# An antibody Fv against a bacterial PIN domain-containing protein

The target was a bacterial PIN domain-containing protein: MRLLLDTHVLLWVRIDSPQLPVAFREAIADPDNIKLVSSITLAEVAVKRAVGKLRAPDDFAAGLESIGLDHLAFDHRHARTLDRLPLLHRDPFDRMLVAQAISEDVPFLTVDQHCLAYDVRTL

The starting Fv (heavy chain H:, light chain L:, target residues unprefixed, each chain numbered sequentially) was: VH: EVQLVQSGAEVKKPGSSVKVSCKASGGTSNIYAISWVRQAPGQGLEWMGGIYATYGTTNYAQKFQGRVTITADESTSTAYMELSSLRSEDTAVYYCARKAFNREYLKYYFDSWGQGTLVTVSS VL: NFMLTQPHSVSESPGKTVTISCTRSSGNIELRYVYWYQQRPGSAPTTVIYRTNIRPSGVPDRFSGSIDSSSNSASLTISGLKTEDEADYYCQSTDGVDQVKVFGGGTKLTVL

All structures and effects described here came from a structure prediction model, and binding was never measured.

## The heavy-chain contacts near H114 and the light-chain contacts near D119

Round 1 combined H:I31→N with L:Q99→K, and predicted affinity was much lower. H:I31 had rested against Q113 and H114, while L:Q99 had lain against P86, Y118 and D119 and hydrogen-bonded to the D119 backbone. The variant could not be placed reliably on the target, so its contacts were unknown and neither mutation could be singled out.

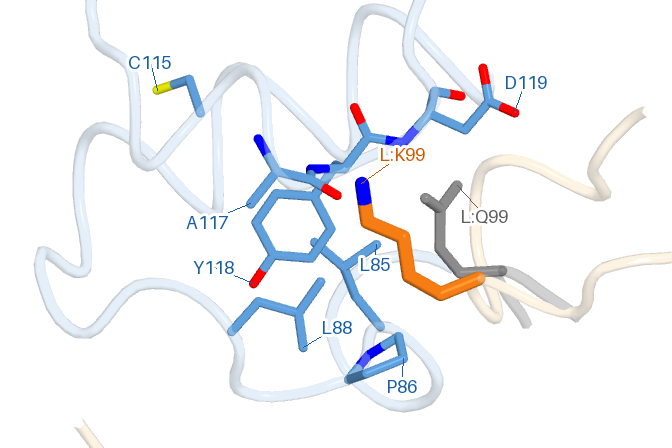
L:Q99→K is overlaid on the earlier pose near target P86, Y118 and D119, with the old side chain gray, the new one orange and the target blue. Dashes in these pictures mark polar contacts in a single prediction; the discussion ignores those that don't recur across predictions.

In round 2, H:Y55→K and L:T94→R were predicted to impair binding severely. The tyrosine had contacted H89, R90 and H114, and the threonine had hydrogen-bonded to D119. No dependable pose emerged. A lysine near R90 may have been repelled, or arginine may have been too long for the threonine's place.

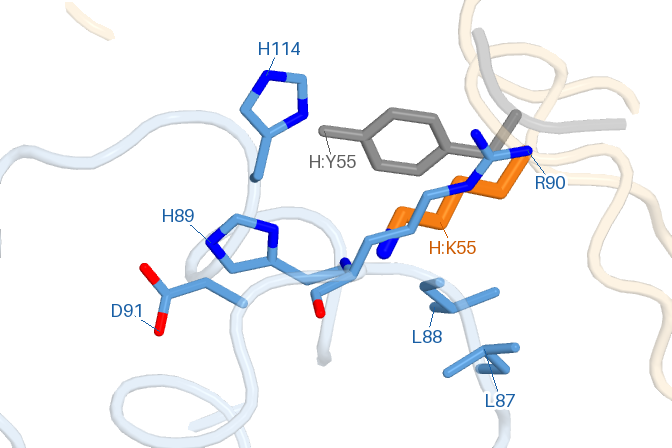
H:Y55→K is overlaid on the earlier pose near target H89, R90 and H114.

Round 3 introduced L:Y33→N alone. Predicted affinity was much higher, and the variant replaced the starting design as the incumbent. The tyrosine had leaned on R121 and bonded to the T122 backbone, whereas asparagine hydrogen-bonded to D119 and the V120 backbone. Nearby, L:Y35 gained packing and a hydrogen bond with D119, although L:T94 lost its bond to that residue and H:Y108 lost contact with A117. The short amide probably let this light-chain loop settle around the target's aspartate.

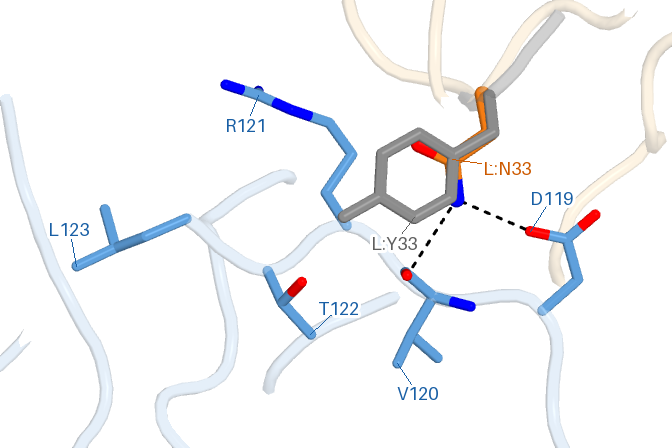
L:Y33→N is shown with target D119, V120, R121 and T122.

With H:Y52→I and H:K107→H in round 4, predicted affinity was higher, and both were carried forward. H:Y52 had hydrogen-bonded to H114 and touched A117; isoleucine instead met L88, a natural pairing of aliphatic side chains. H:H107 grazed D119, where the lysine had made no lasting contact. Elsewhere H:Y55 moved from H114 to L88, H:L106 reached V111 and H:Y108 bonded to Q113, while H:I31 left Q113 and H114. Better nonpolar packing was a plausible cause, but the credit belonged to the pair.

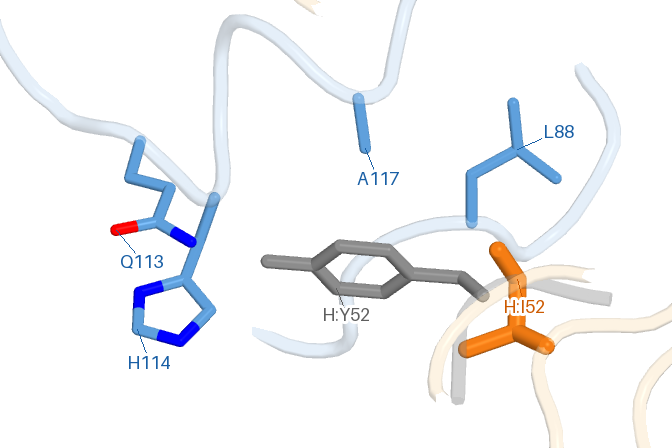
H:Y52→I is shown with target L88, H114 and A117.

Round 5 paired L:Y35→N with L:Q99→L and gave a far lower predicted affinity. Both original residues had packed against D119, with hydrogen bonds to its side chain and backbone respectively. The variant had no trustworthy pose, but leucine lacks a polar side chain, and asparagine may have fallen short of the tyrosine's reach.

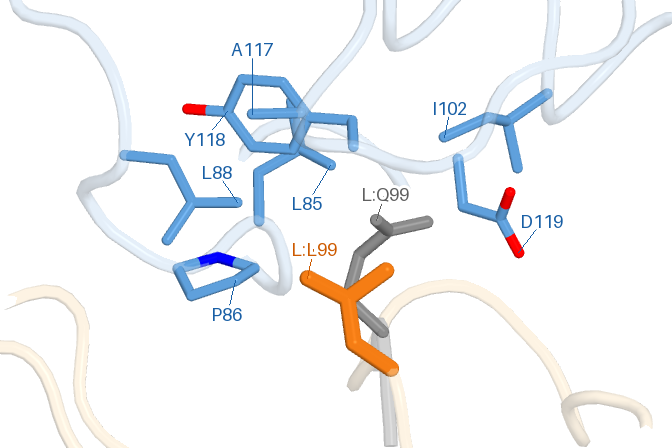
L:Q99→L is shown with target P86, Y118 and D119.

## The surfaces around D105, P86 and Q113

The mutations of round 6, H:Y32→N and L:L31→G, left predicted affinity about the same, and the incumbent stayed. H:Y32 had only brushed L88, H114 and A117, and asparagine made no steady contact. Glycine gave up the leucine's packing on D105 and lay marginally against R121 and T122. Neither large side chain appeared essential. A hydrogen bond that L:N33 made to R121 in the incumbent also disappeared without evident cost.

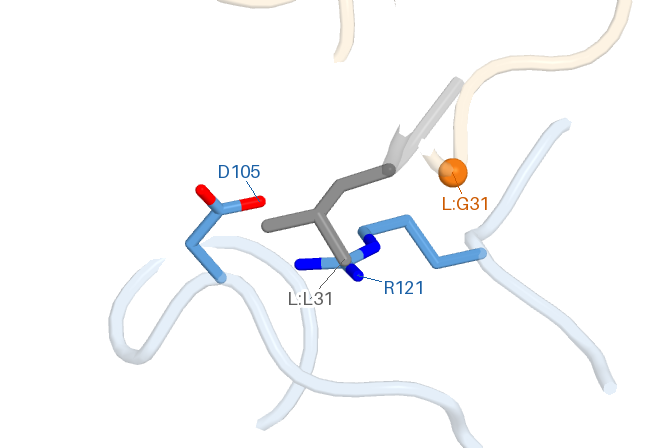
L:L31→G is shown with target D105 and R121.

H:N59→D, in round 7, was predicted to impair binding. Aspartate sat against P86 just as asparagine had. H:Y55 gained a bond to H114, and at R121 packing by L:L31 replaced the bond from L:N33. These contacts did not explain the decline, though a charge beside the nonpolar proline ring may have been costly to desolvate.

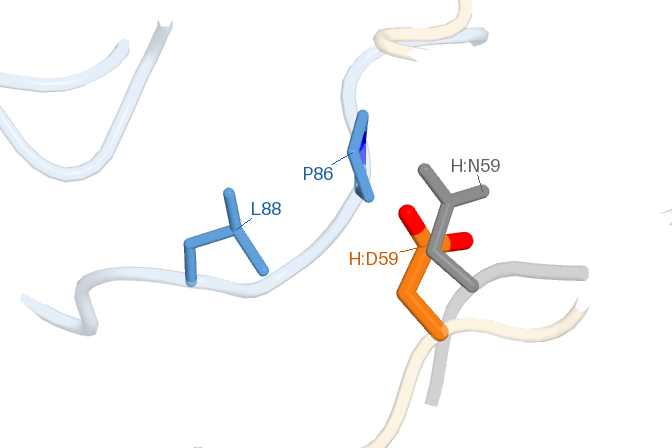
H:N59→D is shown with target P86 and L88.

Round 8 removed a hydroxyl through H:Y108→F; predicted affinity was essentially unchanged, and the mutation was not kept. Phenylalanine lost the hydrogen bond to Q113 but still covered Q113, L116 and A117. The ring therefore seemed to matter more than the hydroxyl on this helical patch.

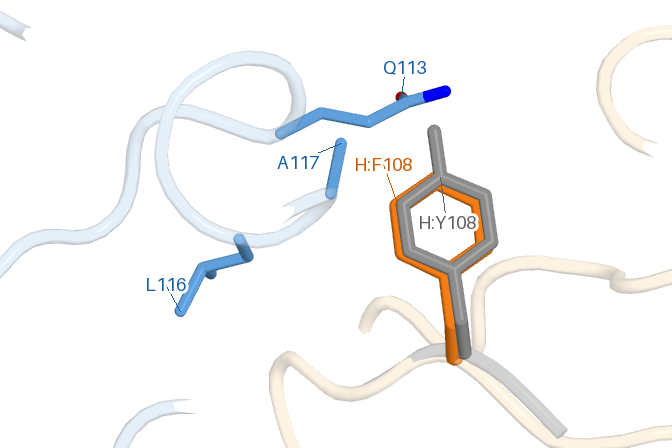
H:Y108→F is shown with target Q113, L116 and A117.

After L:R32→E and L:T94→A in round 9, predicted affinity was much lower. The arginine had formed a salt bridge with D105, and glutamate found no stable partner. Alanine kept the threonine's contact with D119. Charge reversal beside an acidic target residue was the likelier cause, although it was not tested alone.

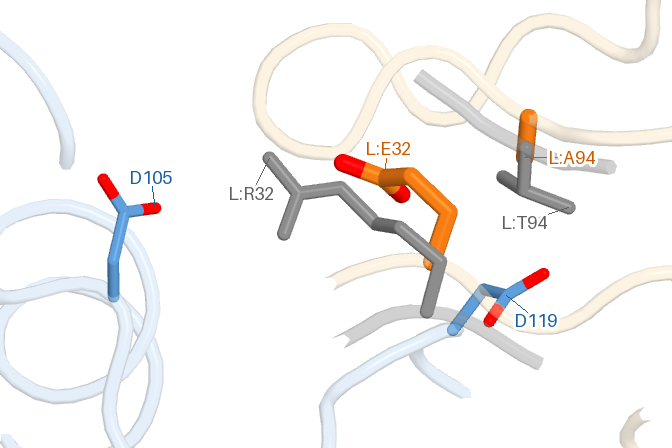
L:T94→A and L:R32→E are shown with target D105 and D119.

## The stretch from Q113 to R121 and its neighbours

Round 10 brought together H:F101→W and L:Y35→E, which were predicted to impair binding greatly. Tryptophan lay on Q113 and L116 as phenylalanine had. Glutamate, however, lost the tyrosine's hold on D119, and L:N33 lost its bonds to V120 and R121. Repulsion between the new carboxylate and D119 may have displaced the loop.

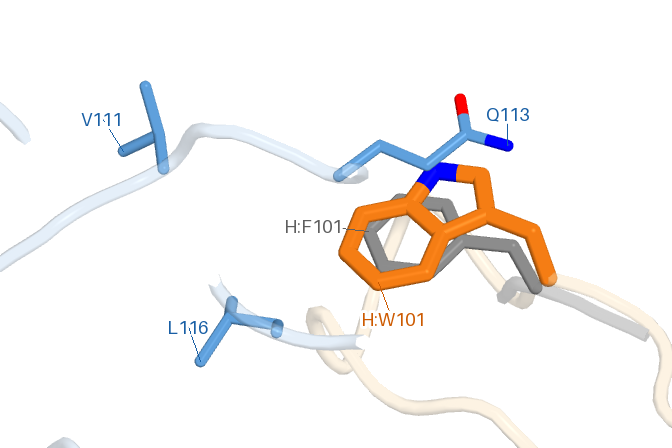
H:F101→W is shown with target V111, Q113 and L116.

For L:Y35→G with L:V97→M, in round 11, predicted affinity was far lower. Glycine offered D119 no side chain, and L:N33 lost its bonds to D119, V120 and R121. Methionine reached I102 in place of the valine's contacts with T81 and R84. New contacts elsewhere, including a bond from H:Y32 to H114, did not compensate. The pattern suggested that L:Y35 supported L:N33, although methionine may have shared the blame.

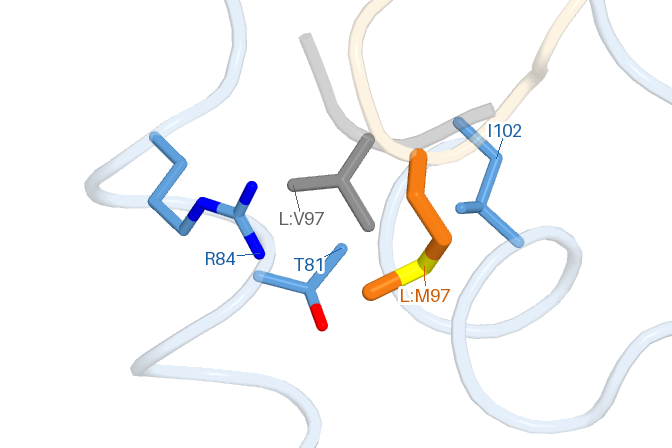
L:V97→M is shown with target T81, R84 and I102.

Round 12 tested H:I52→L and H:Y108→R, and predicted affinity was lower. Leucine preserved the contact with L88. Arginine hydrogen-bonded to the side chain and backbone of Q113 and touched L116, but no longer packed against Q113 or A117. As in round 8, ring packing seemed more valuable here than hydrogen bonding, though the altered branching at H:52 could also have contributed.

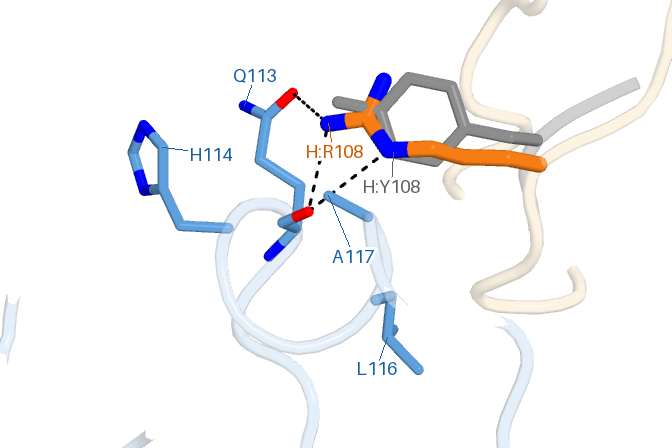
H:Y108→R is shown with target Q113, L116 and A117.

The single mutation L:N33→T in round 13 was predicted to impair binding sharply. Asparagine had bonded to D119, R121 and the V120 backbone, whereas threonine scarcely reached D119. L:Y35 also lost its grip on D119, and L:V97 parted from T81. Being small and polar was evidently insufficient: with both tyrosine and threonine faring much worse, the position appeared to need the length and bonding geometry of the asparagine amide.

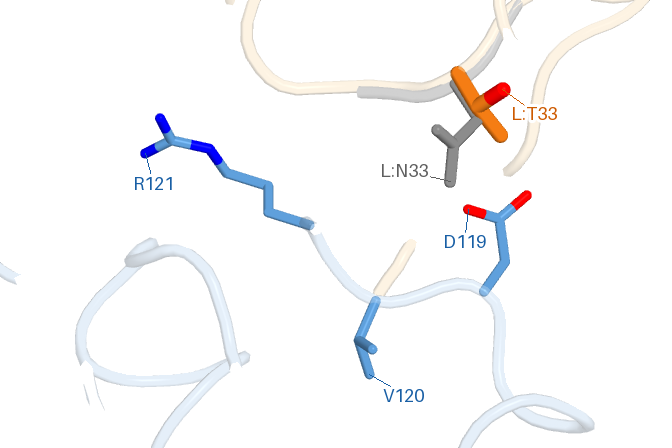
L:N33→T is shown with target D119, V120 and R121.

## Contacts at V111, the R84–L88 segment, D105 and A117

In round 14, H:Y32→F and H:L106→I made no appreciable difference to predicted affinity, and neither was retained. Phenylalanine lost the tyrosine's glancing contacts, while isoleucine took over the leucine's packing on V111. That nonpolar contact apparently accepted either branching pattern.

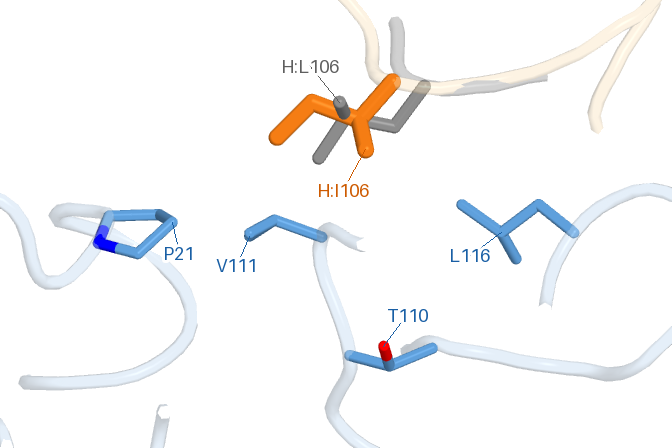
H:L106→I is shown with target T110, V111 and L116.

Round 15 combined H:N59→M with L:D98→Q. Predicted affinity held roughly level, so the incumbent remained. Methionine kept the contact with P86 and extended to L88, while glutamine gave up the salt bridge to R84 and only skimmed R84 and P86. Either the bridge contributed little or the added packing offset its loss.

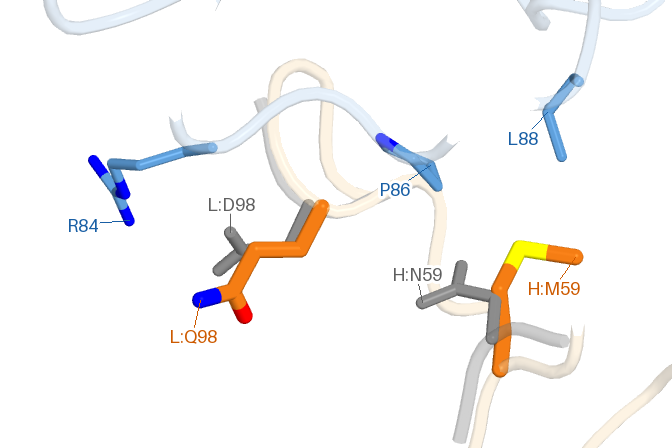
H:N59→M and L:D98→Q are shown with target R84, P86 and L88.

With L:L31→D and L:Q99→W in round 16, predicted affinity was much lower. The leucine had rested on D105, and the glutamine had fitted among P86, Y118 and D119. No reliable complex was obtained. Aspartate may have been repelled by D105, and tryptophan may have been too bulky to replace the glutamine and its backbone hydrogen bond.

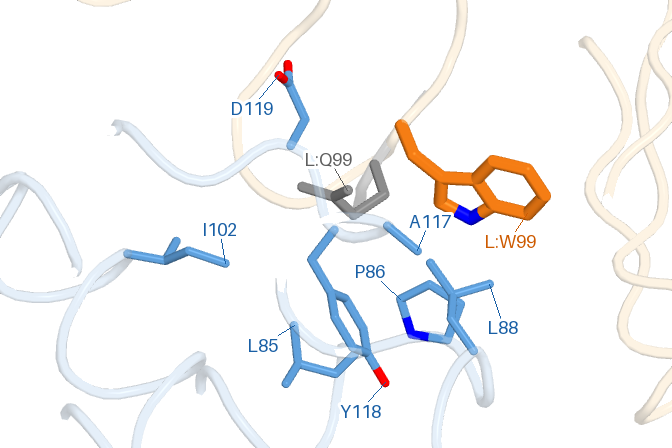
L:Q99→W is shown with target P86, Y118 and D119.

Round 17 paired H:K99→R with L:L31→A, which were predicted to improve binding, and the variant became the incumbent. The lysine had made no steady contact, but arginine hydrogen-bonded to the A117 backbone. Alanine still touched D105, and L:N33 lost its bond to R121. A guanidinium group is well suited to a backbone carbonyl, so the new bond may have explained the gain, although the mutations were not separated.

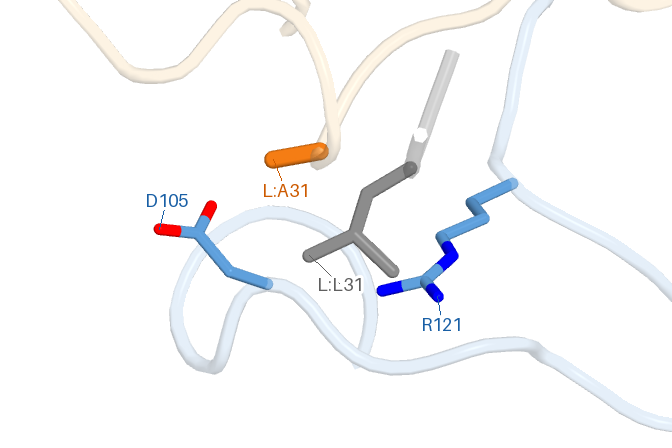
L:L31→A is shown with target D105 and R121.

## The interface as a whole

The round 17 variant ranked best, with a predicted affinity much higher than that of the starting design. It carried H:Y52→I, H:K99→R, H:K107→H, L:L31→A and L:Y33→N.

Its sequence was: VH: EVQLVQSGAEVKKPGSSVKVSCKASGGTSNIYAISWVRQAPGQGLEWMGGIIATYGTTNYAQKFQGRVTITADESTSTAYMELSSLRSEDTAVYYCARRAFNREYLHYYFDSWGQGTLVTVSS VL: NFMLTQPHSVSESPGKTVTISCTRSSGNIEARNVYWYQQRPGSAPTTVIYRTNIRPSGVPDRFSGSIDSSSNSASLTISGLKTEDEADYYCQSTDGVDQVKVFGGGTKLTVL

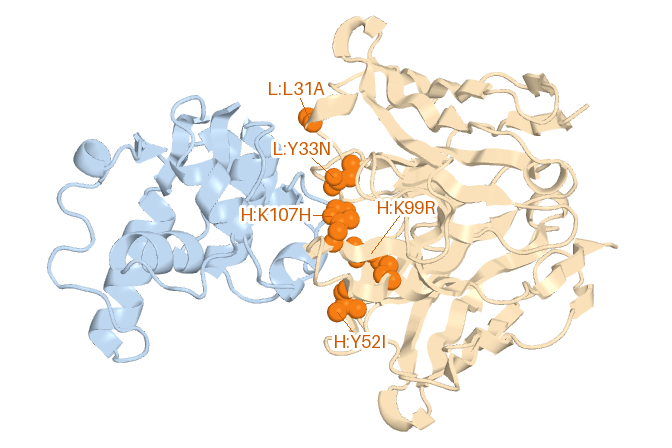
The final complex is shown with the target pale blue, the binder pale orange and the side chains that differ from the start as orange spheres.

Above all, the predictions favored a close polar fit around D119: asparagine at L:33, tyrosine at L:35 and glutamine at L:99. Every variant that replaced one of these had much lower predicted affinity, although only L:33 was varied alone. The bond from L:N33 to R121 appeared dispensable. Beside this core, the predictions favored arginine at L:32 opposite D105.

On the heavy chain, they favored aromatic rings at H:101 and H:108 over Q113 and L116, and aliphatic side chains at H:52 and H:106 against L88 and V111. The best design also kept H:Y55 against L88 and R90 and reached the A117 backbone with H:R99. H:32 tolerated substitution, and L:31 accepted small residues.

The predictions disfavored tyrosine or threonine at L:33 and aspartate at H:59. On the weaker evidence of paired mutations, they also argued against acidic residues facing D105 or D119, and against long basic side chains at H:55, H:108 and L:94.